# Editing a nanobody against a bacterial sulfur carrier

The target is the molybdopterin synthase sulfur carrier subunit from Actinomycetes, a small protein involved in making the molybdenum cofactor. The site spans a face of its beta sheet, neighbouring loop and helix residues, and the C-terminal tail.

Target sequence: MQVHFFAAARSAAGTAQLSVPLAELSSATLGALIEHLGQSLEGTTPSGLTLAQVMEQCSFLVNGARSDAQAPLQDTDRVDVLPPFAGG

The binder is a 121-residue nanobody, starting from this sequence: QVQLVESGGGLVQAGGSLRLSCAASGYTYYLIAMGWFRQAPGKEREGVAAMDFIREKTLYADSVKGRFTISRDKGKNTVYLQMDSLKPEDTATYYCAAVFYDEDYEEIKHWGQGTQVTVSS

This is the structural model for those sequences.
């Protein structure tokens, strides 16, 4: 699946986009993808937050639909990682 | 380029109503929120109402709860602020704001030009 990281998630991931095959996940779920991303990407935000830490506060869209950790995934899916906006 | 077009301001007597509208036009790659702020002369700009499109939440300042209602036109990037039971203290310039991600996946906040609301006693 294609993963798109926005704002603080992009900074923490060190990239805007990443392709992740289902074969690399422990299961075909959004929760397994989140765990995999947090373990495999080592970047930090300017304030020192890891991607795993940033994702604790993120919303996730699977093909444009807001989804939870139990959502099933396919290799053709798009996943958007959306942190809360910085306020203002 | 993104533009916010505000309308609906004006002069109204206390106890009256106004409806502000704000339409976002131009490219907003990934629109995530819109809201209303206000600023009276000699005061700091304050948040009035906001709608988070991703989390599907609305927020209101305590001073306007029960009197003001934010709403969205489905299928359009337009928000409205219905202002009922207006008080002289609501007199201010009202600004629309939008938050979106650009094509580089960066968060952008954009402001409208403002519309004047004047509530006379």
């Amino acid at each position: 699946m294609q993963v798109h990281f926005f704002a603080a998630a992009r900074s923490a991931a060190g990239t805007a986009q990443l392709s992740v095959p289902l074969a690399e996940l422990s299961s075909a779920t959004l929760g397994a993808l989140i765990e995999h991303l947090g373990q495999s990407l080592e970047g930090t935000t300017p304030s020192g937050l890891t991607l795993a830490q940033v994702m604790e506060q993120c919303s996730f869209l699977v093909n444009g639909a807001r989804s939870d950790a139990q959502a099933p995934l396919q290799d053709t899916d798009r996943v958007d990682v959306l942190p809360p906006f910085a306020g203002g | 380029q993104v533009q916010l077009v505000e309308s609906g301001g004006g002069l109204v007597q206390a106890g009256g109503s106004l409806r502000l509208s704000c339409a976002a036009s131009g490219y907003t790659y990934y629109l995530i929120a819109m809201g209303w702020f206000r600023q009276a002369p000699g005061k700091e700009r304050e948040g009035v109402a906001a709608m988070d499109f991703i989390r599907e939440k609305t927020l209101y300042a305590d001073s306007v709860k029960g009197r003001f209602t934010i709403s969205r036109d489905k299928g359009k990037n337009t928000v409205y602020l219905q202002m009922d039971s207006l008080k002289p203290e609501d007199t201010a310039t009202y600004y629309c704001a939008a938050v979106f991600y650009d094509e580089d996946y960066e968060e952008i906040k954009h402001w409208g030009q403002g519309t004047q609301v004047t509530v006379s006693s």

Residues are numbered sequentially along each chain, without an antibody numbering scheme. All structures and effects on binding here are computed, and none is measured. Each mutant is compared with the parent sequence, meaning the best design so far.

## The sheet face and the CDR3 loop

The first mutant combines I54E in CDR2 with Y105H in CDR3, and it underperforms badly in silico. In the parent sequence, the binder's Ile54 rests against the target's Leu82. Its Tyr105 lies across the target's His4, Phe6, Ala16 and Gln17, hydrogen bonds to His4 and Gln17, and pairs backbone to backbone with Ala7. The mutant cannot be placed reliably on the target. A charge beside leucine and a smaller ring at position 105 are both plausible causes.

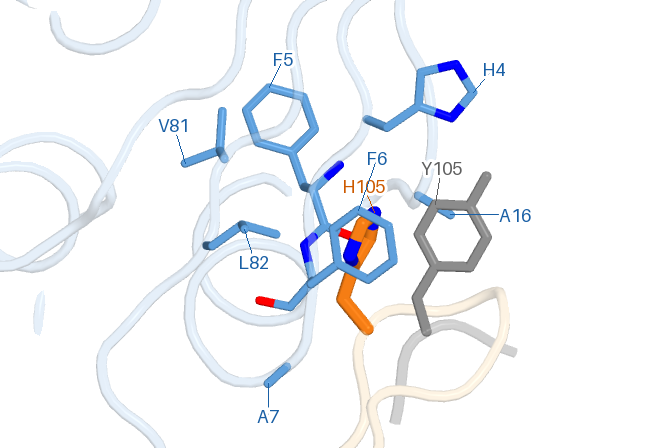
Y105H laid onto the parent's pose near the target's His4, Phe6 and Ala16, with the old side chain gray, the new one orange and target residues blue. Throughout, dashed lines are the polar contacts of just the one model drawn; the text goes by what most predictions agree on, which may be fewer bonds.

Y101A with E106D, both in CDR3, is predicted to diminish binding. The binder's Tyr101 touches the target's Phe6 and Leu82 and hydrogen bonds to the Pro83 backbone, whereas alanine keeps only Phe6. The shorter Asp106 gives up Glu106's salt bridge to the target's Arg10. The pose shifts, the binder's Glu103 takes over that bridge, and several hydrophobic contacts rearrange, apparently without making up the loss.

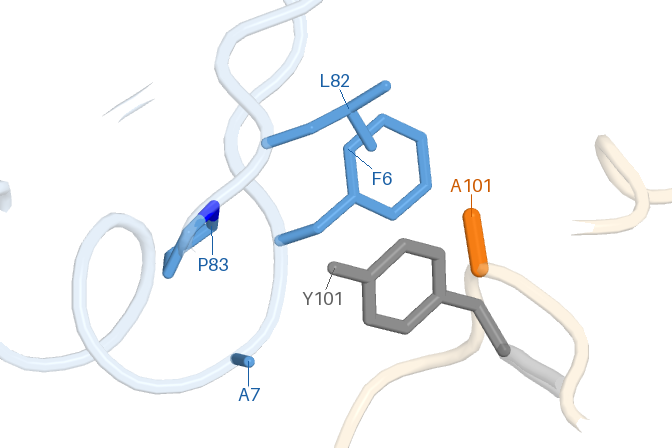
Y101A beside the target's Phe6, Ala7, Leu82 and Pro83.

## Around the target's Phe85

With A33G in CDR1 and V99I in CDR3, the modelled interface improves. Both positions face Phe85 in the target's tail. Glycine only grazes the ring that alanine touched, while isoleucine keeps valine's contact and adds a carbon. Trimming one side chain and enlarging the other may seat the ring better, though neither edit can be credited alone. Both are carried forward into the new parent sequence.

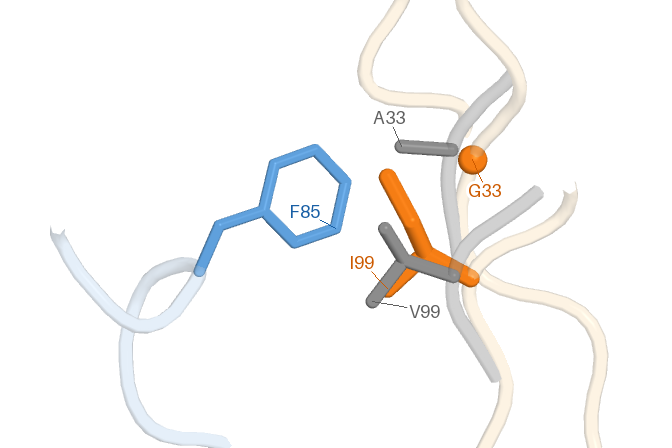
V99I and A33G around the target's Phe85.

The CDR1 pair L31Q and I32V is predicted to be strongly deleterious. Position 31 has no stable contact with the target as either residue. Ile32 leans on the target's Phe85, which the shorter valine scarcely reaches, and the binder's Tyr30 trades packing against the target's Leu82 for Asp80. Thinner cover for Phe85 is a reasonable suspect.

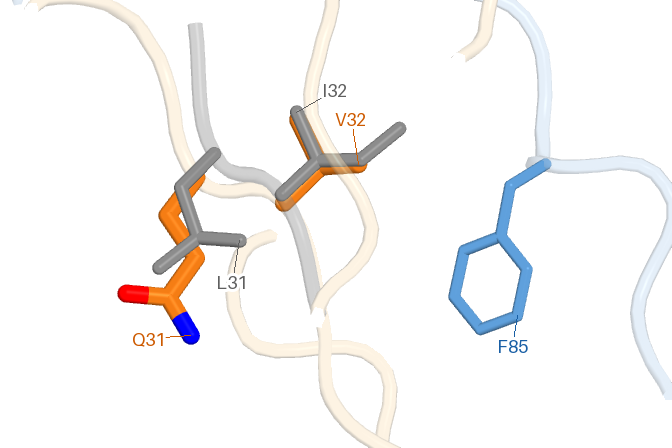
I32V and L31Q, with the target's Phe85.

Paired instead with I108K in CDR3, I32V gives a mutant that underperforms in silico. Valine does maintain contact with the target's Phe85 here, and position 108 makes no lasting contact before or after. The backbone of the binder's Asp104 loses a hydrogen bond to the target's Arg10. The shared I32V hints that isoleucine's extra carbon is useful even when valine can reach the ring.

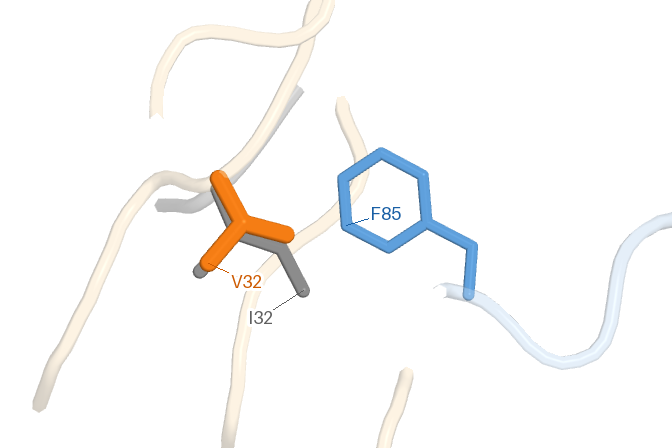
I32V next to the target's Phe85.

## From the target's first strand to its tail

Y101F and Y105E together are predicted to destabilize the complex severely. Phenylalanine removes the hydroxyl at binder position 101 but preserves the ring. Glutamate is the more drastic change, putting a flexible, charged side chain where Tyr105 covers the target's His4, Phe6 and Ala16. No trustworthy arrangement emerges, so there are no new contacts to inspect.

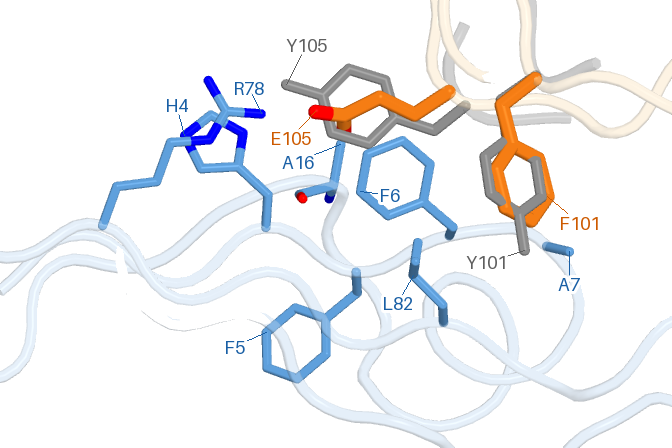
Y105E and Y101F near the target's His4, Phe6, Ala16 and Leu82.

The modelled interface deteriorates sharply with Y29F in CDR1 and E107I in CDR3. The binder's Tyr29 only brushes the target's Phe6, and phenylalanine has no consistent contact. Ile107 still touches the target's Phe85 and adds Ala7, but Glu107's hydrogen bond to the Ala86 backbone disappears, as does the binder's Tyr30 contact with Leu82. Extra hydrophobic contact may be poor compensation for a polar hold on the tail.

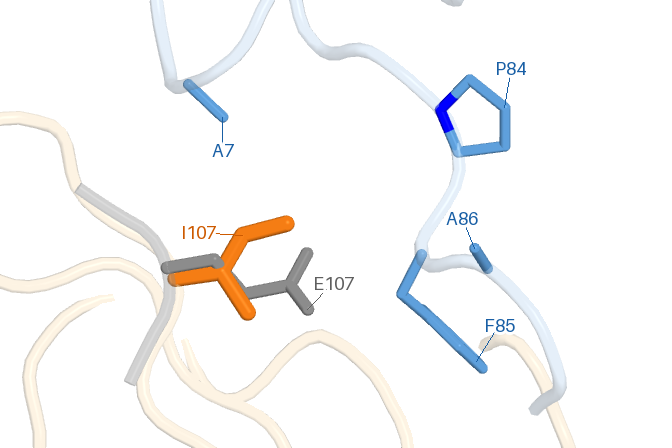
E107I among the target's Ala7, Pro84, Phe85 and Ala86.

R55Y in CDR2, together with Y105T, falls far short of the parent sequence in silico. By now the binder's Arg55 is well connected: it lies against the target's Pro84, hydrogen bonds to Ser59 and the backbones of Leu82 and Pro83, and uses its own backbone to bond to Arg66. Tyrosine cannot match arginine's array of hydrogen bond donors, and threonine has none of Tyr105's broad surface. The mutant's position on the target is left uncertain.

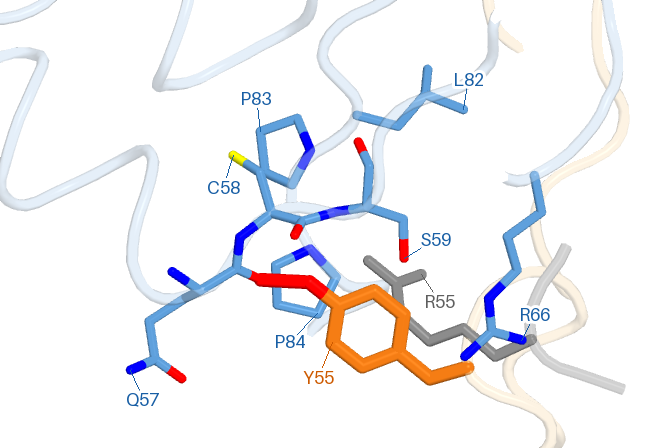
R55Y near the target's Ser59, Arg66, Leu82, Pro83 and Pro84.

Y105V plus E106W is predicted to diminish binding greatly, again with no dependable placement. Valine lacks both the ring and the hydroxyl of the binder's Tyr105, and tryptophan cannot form Glu106's salt bridge with the target's Arg10. Every Tyr105 replacement so far accompanies an unresolved pose, which suggests an anchoring role, although each comes with a second edit.

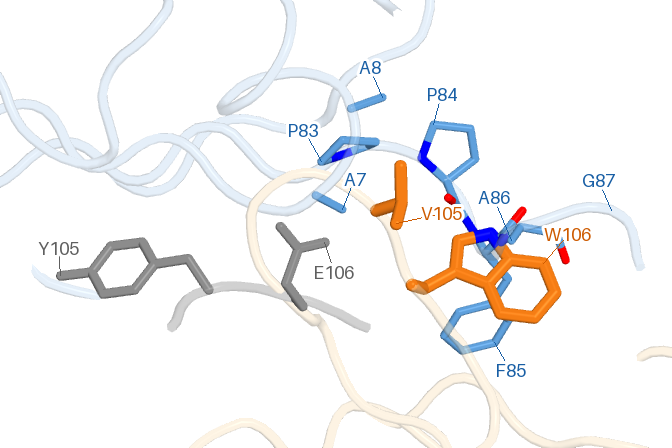
Y105V and E106W laid onto the parent's pose, near the target's Ala7, Pro83, Phe85 and Ala86.

## The margins of CDR1 and CDR3

Combining G33A with F100I is predicted to be highly deleterious. The restored Ala33 skims the target's Phe85 just as glycine does, and CDR3 position 100 has no sustained target contact as either residue. Elsewhere, the binder's Arg55 loses its hydrogen bond to the target's Ser59. Local contacts explain little here, and an effect on the nanobody's loop shape is possible.

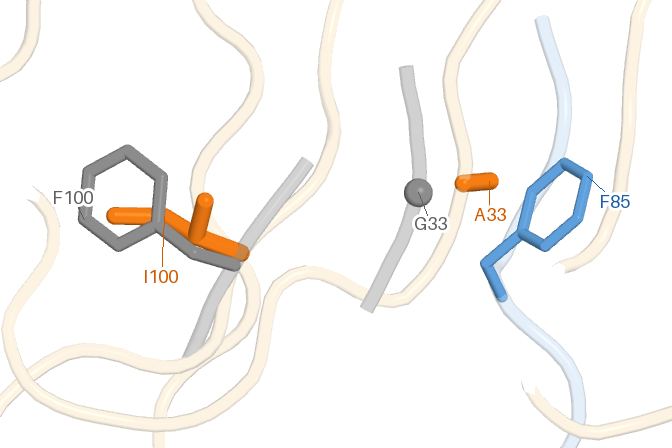
G33A and F100I, with the target's Phe85.

A mutant carrying L31Q and I108K outperforms the parent sequence in silico. Neither position holds a stable target contact, before or after. The binder's Leu59 gains contact with the target's Phe85, while its Tyr30 lets go of Leu82, so the benefit of these more polar side chains is probably indirect. Each edit previously fared worse alongside I32V, which points to that valine as the earlier liability. L31Q and I108K both join the parent sequence.

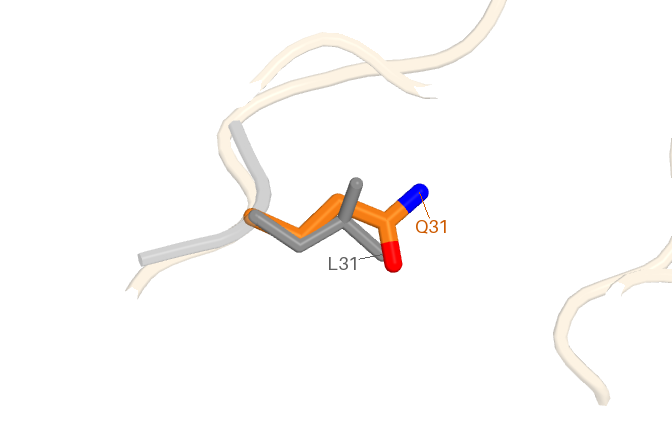
L31Q, with no target residue close enough to be drawn.

## Around the target's Asp80 and Ser59

Y30F in CDR1 with R55Y is predicted to destabilize the complex substantially. The binder's Tyr30 touches the target's Phe6 and hydrogen bonds to Asp80, and phenylalanine, lacking the hydroxyl, keeps only Phe6. Tyr55 sits against the target's Ser59 but retains none of arginine's hydrogen bonds. Both edits leave a ring in contact while removing polar links, which likely explains the decline.

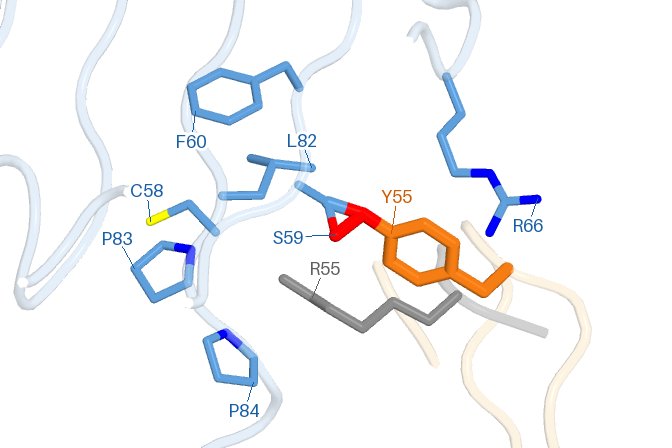
R55Y beside the target's Ser59, Arg66, Leu82, Pro83 and Pro84.

For Y30L with E107H, the modelled interface deteriorates markedly. Leu30 moves to the target's Leu82, abandoning Phe6 and the Asp80 bond. His107 hardly meets the target's Phe85 and loses glutamate's bond to the Ala86 backbone. The binder's Tyr29 picks up Phe6 and bonds to the target's Arg78, but that seems insufficient, especially as the binder's Arg55 also releases Pro83 and its Leu59 leaves Phe85.

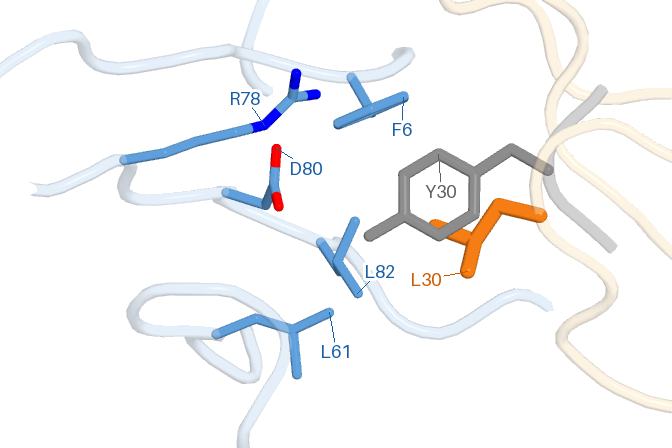
Y30L among the target's Phe6, Leu61, Arg78, Asp80 and Leu82.

Y30N and R55F give a mutant that underperforms heavily in silico and has no credible pose. Asparagine is polar, but probably too short to span the target's Phe6 and Asp80 as Tyr30 does. Phenylalanine's side chain cannot donate the hydrogen bonds that Arg55 offers.

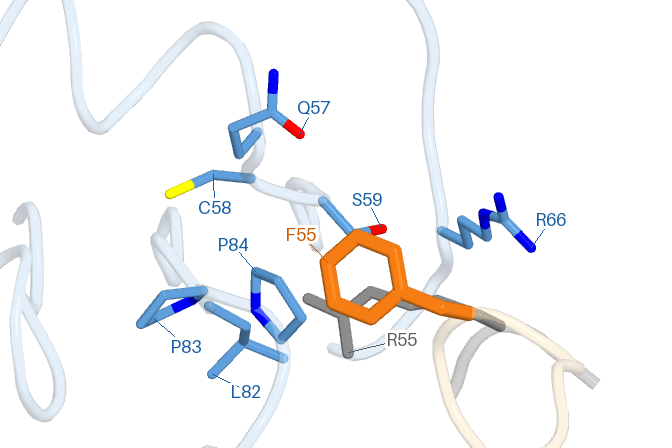
R55F near the target's Gln57, Ser59, Arg66, Pro83 and Pro84.

When R55F accompanies Y101F, the pair is predicted to be strongly deleterious. Phe101 reproduces tyrosine's contacts with the target's Phe6 and Leu82. Phe55 spreads over the target's Gln57, Cys58, Ser59, Pro83 and Pro84 but forms no hydrogen bonds, and the binder's Glu107 loses packing against Ala86. With position 101 so little altered, the inference is that broad packing cannot replace arginine's polar network.

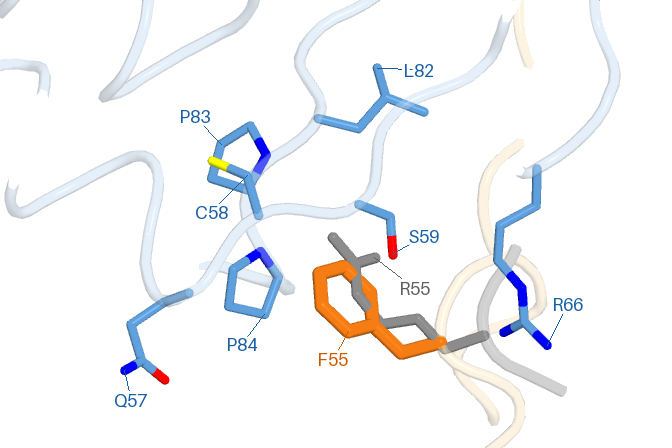
R55F against the target's Gln57, Cys58, Ser59, Pro83 and Pro84.

## Along the target's tail

R55H with E107D is predicted to diminish binding by a wide margin. Histidine remains polar, bonding to the target's Ser59 and the Leu82 backbone, but it loses the bonds to Pro83 and Arg66. Asp107, one carbon shorter than glutamate, no longer holds the target's Phe85 or Ala86. The binder's Asp52 gains a bond to the Phe85 backbone while its Leu59 loses that residue. Reach appears to matter as well as polarity.

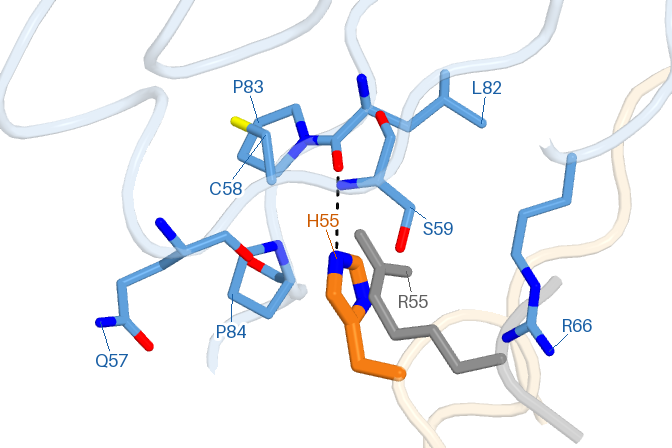
R55H with the target's Ser59, Arg66, Leu82, Pro83 and Pro84.

The modelled interface deteriorates steeply under I99T and E106L. Thr99 still meets the target's Phe85, though with a smaller, more polar side chain. Leu106 touches the target's Arg10 but cannot pair with its charge. The binder also loses the Arg55 bond to Arg66, the Leu59 contact with Phe85 and the Glu107 bond to Ala86. Either edit could be loosening the fit around the tail.

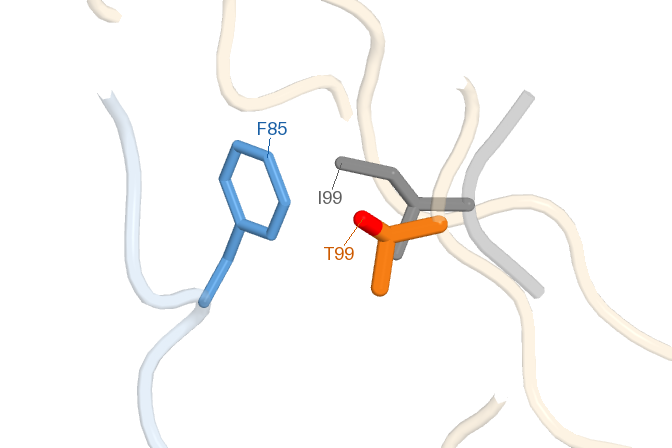
I99T beside the target's Phe85.

## What this target wants from a binder

The best design carries L31Q, A33G, V99I and I108K. It far outperforms the starting sequence in silico, and its interface is predicted with confidence.

Final sequence: QVQLVESGGGLVQAGGSLRLSCAASGYTYYQIGMGWFRQAPGKEREGVAAMDFIREKTLYADSVKGRFTISRDKGKNTVYLQMDSLKPEDTATYYCAAIFYDEDYEEKKHWGQGTQVTVSS

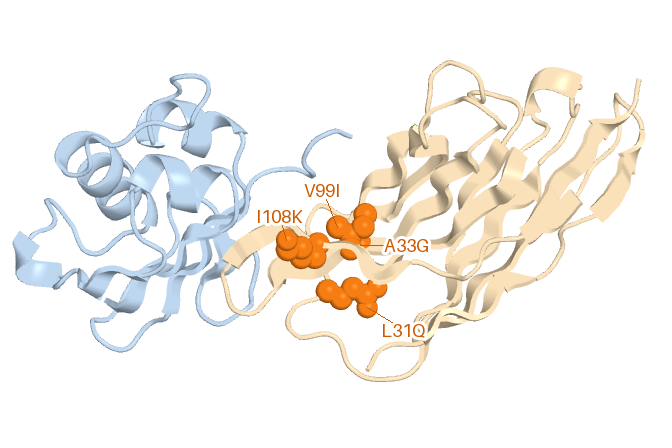
The whole final complex, with the target pale blue, the binder pale orange and side chains that differ from the start as orange spheres.

The predictions favor a close, largely hydrophobic cradle for the target's Phe85, formed by the binder's Ile32, Ala50, Asp52, Leu59 and Ile99, with glycine nearby at 33. On the sheet they favor aromatic rings: Tyr105 over the target's His4, Phe6, Ala16 and Gln17, Tyr101 against Phe6 and Leu82, and Tyr30 linking Phe6 to Asp80. The binder's Ile54 adds cover for Leu82.

Around these, they favor long polar side chains: Arg55 for the target's Ser59 and the backbone of Leu82 and Pro83, Glu106 for Arg10, and Glu107 for the Ala86 backbone. Binder positions 31 and 108, which make no direct contact, do well together as glutamine and lysine.

Because edits come in pairs, most single-residue preferences remain inferences. With that caveat, the predictions argue against replacing Tyr105, shrinking Ile32, shortening the glutamates, or trading the hydrogen bonds and salt bridge at positions 30, 55, 106 and 107 for packing alone.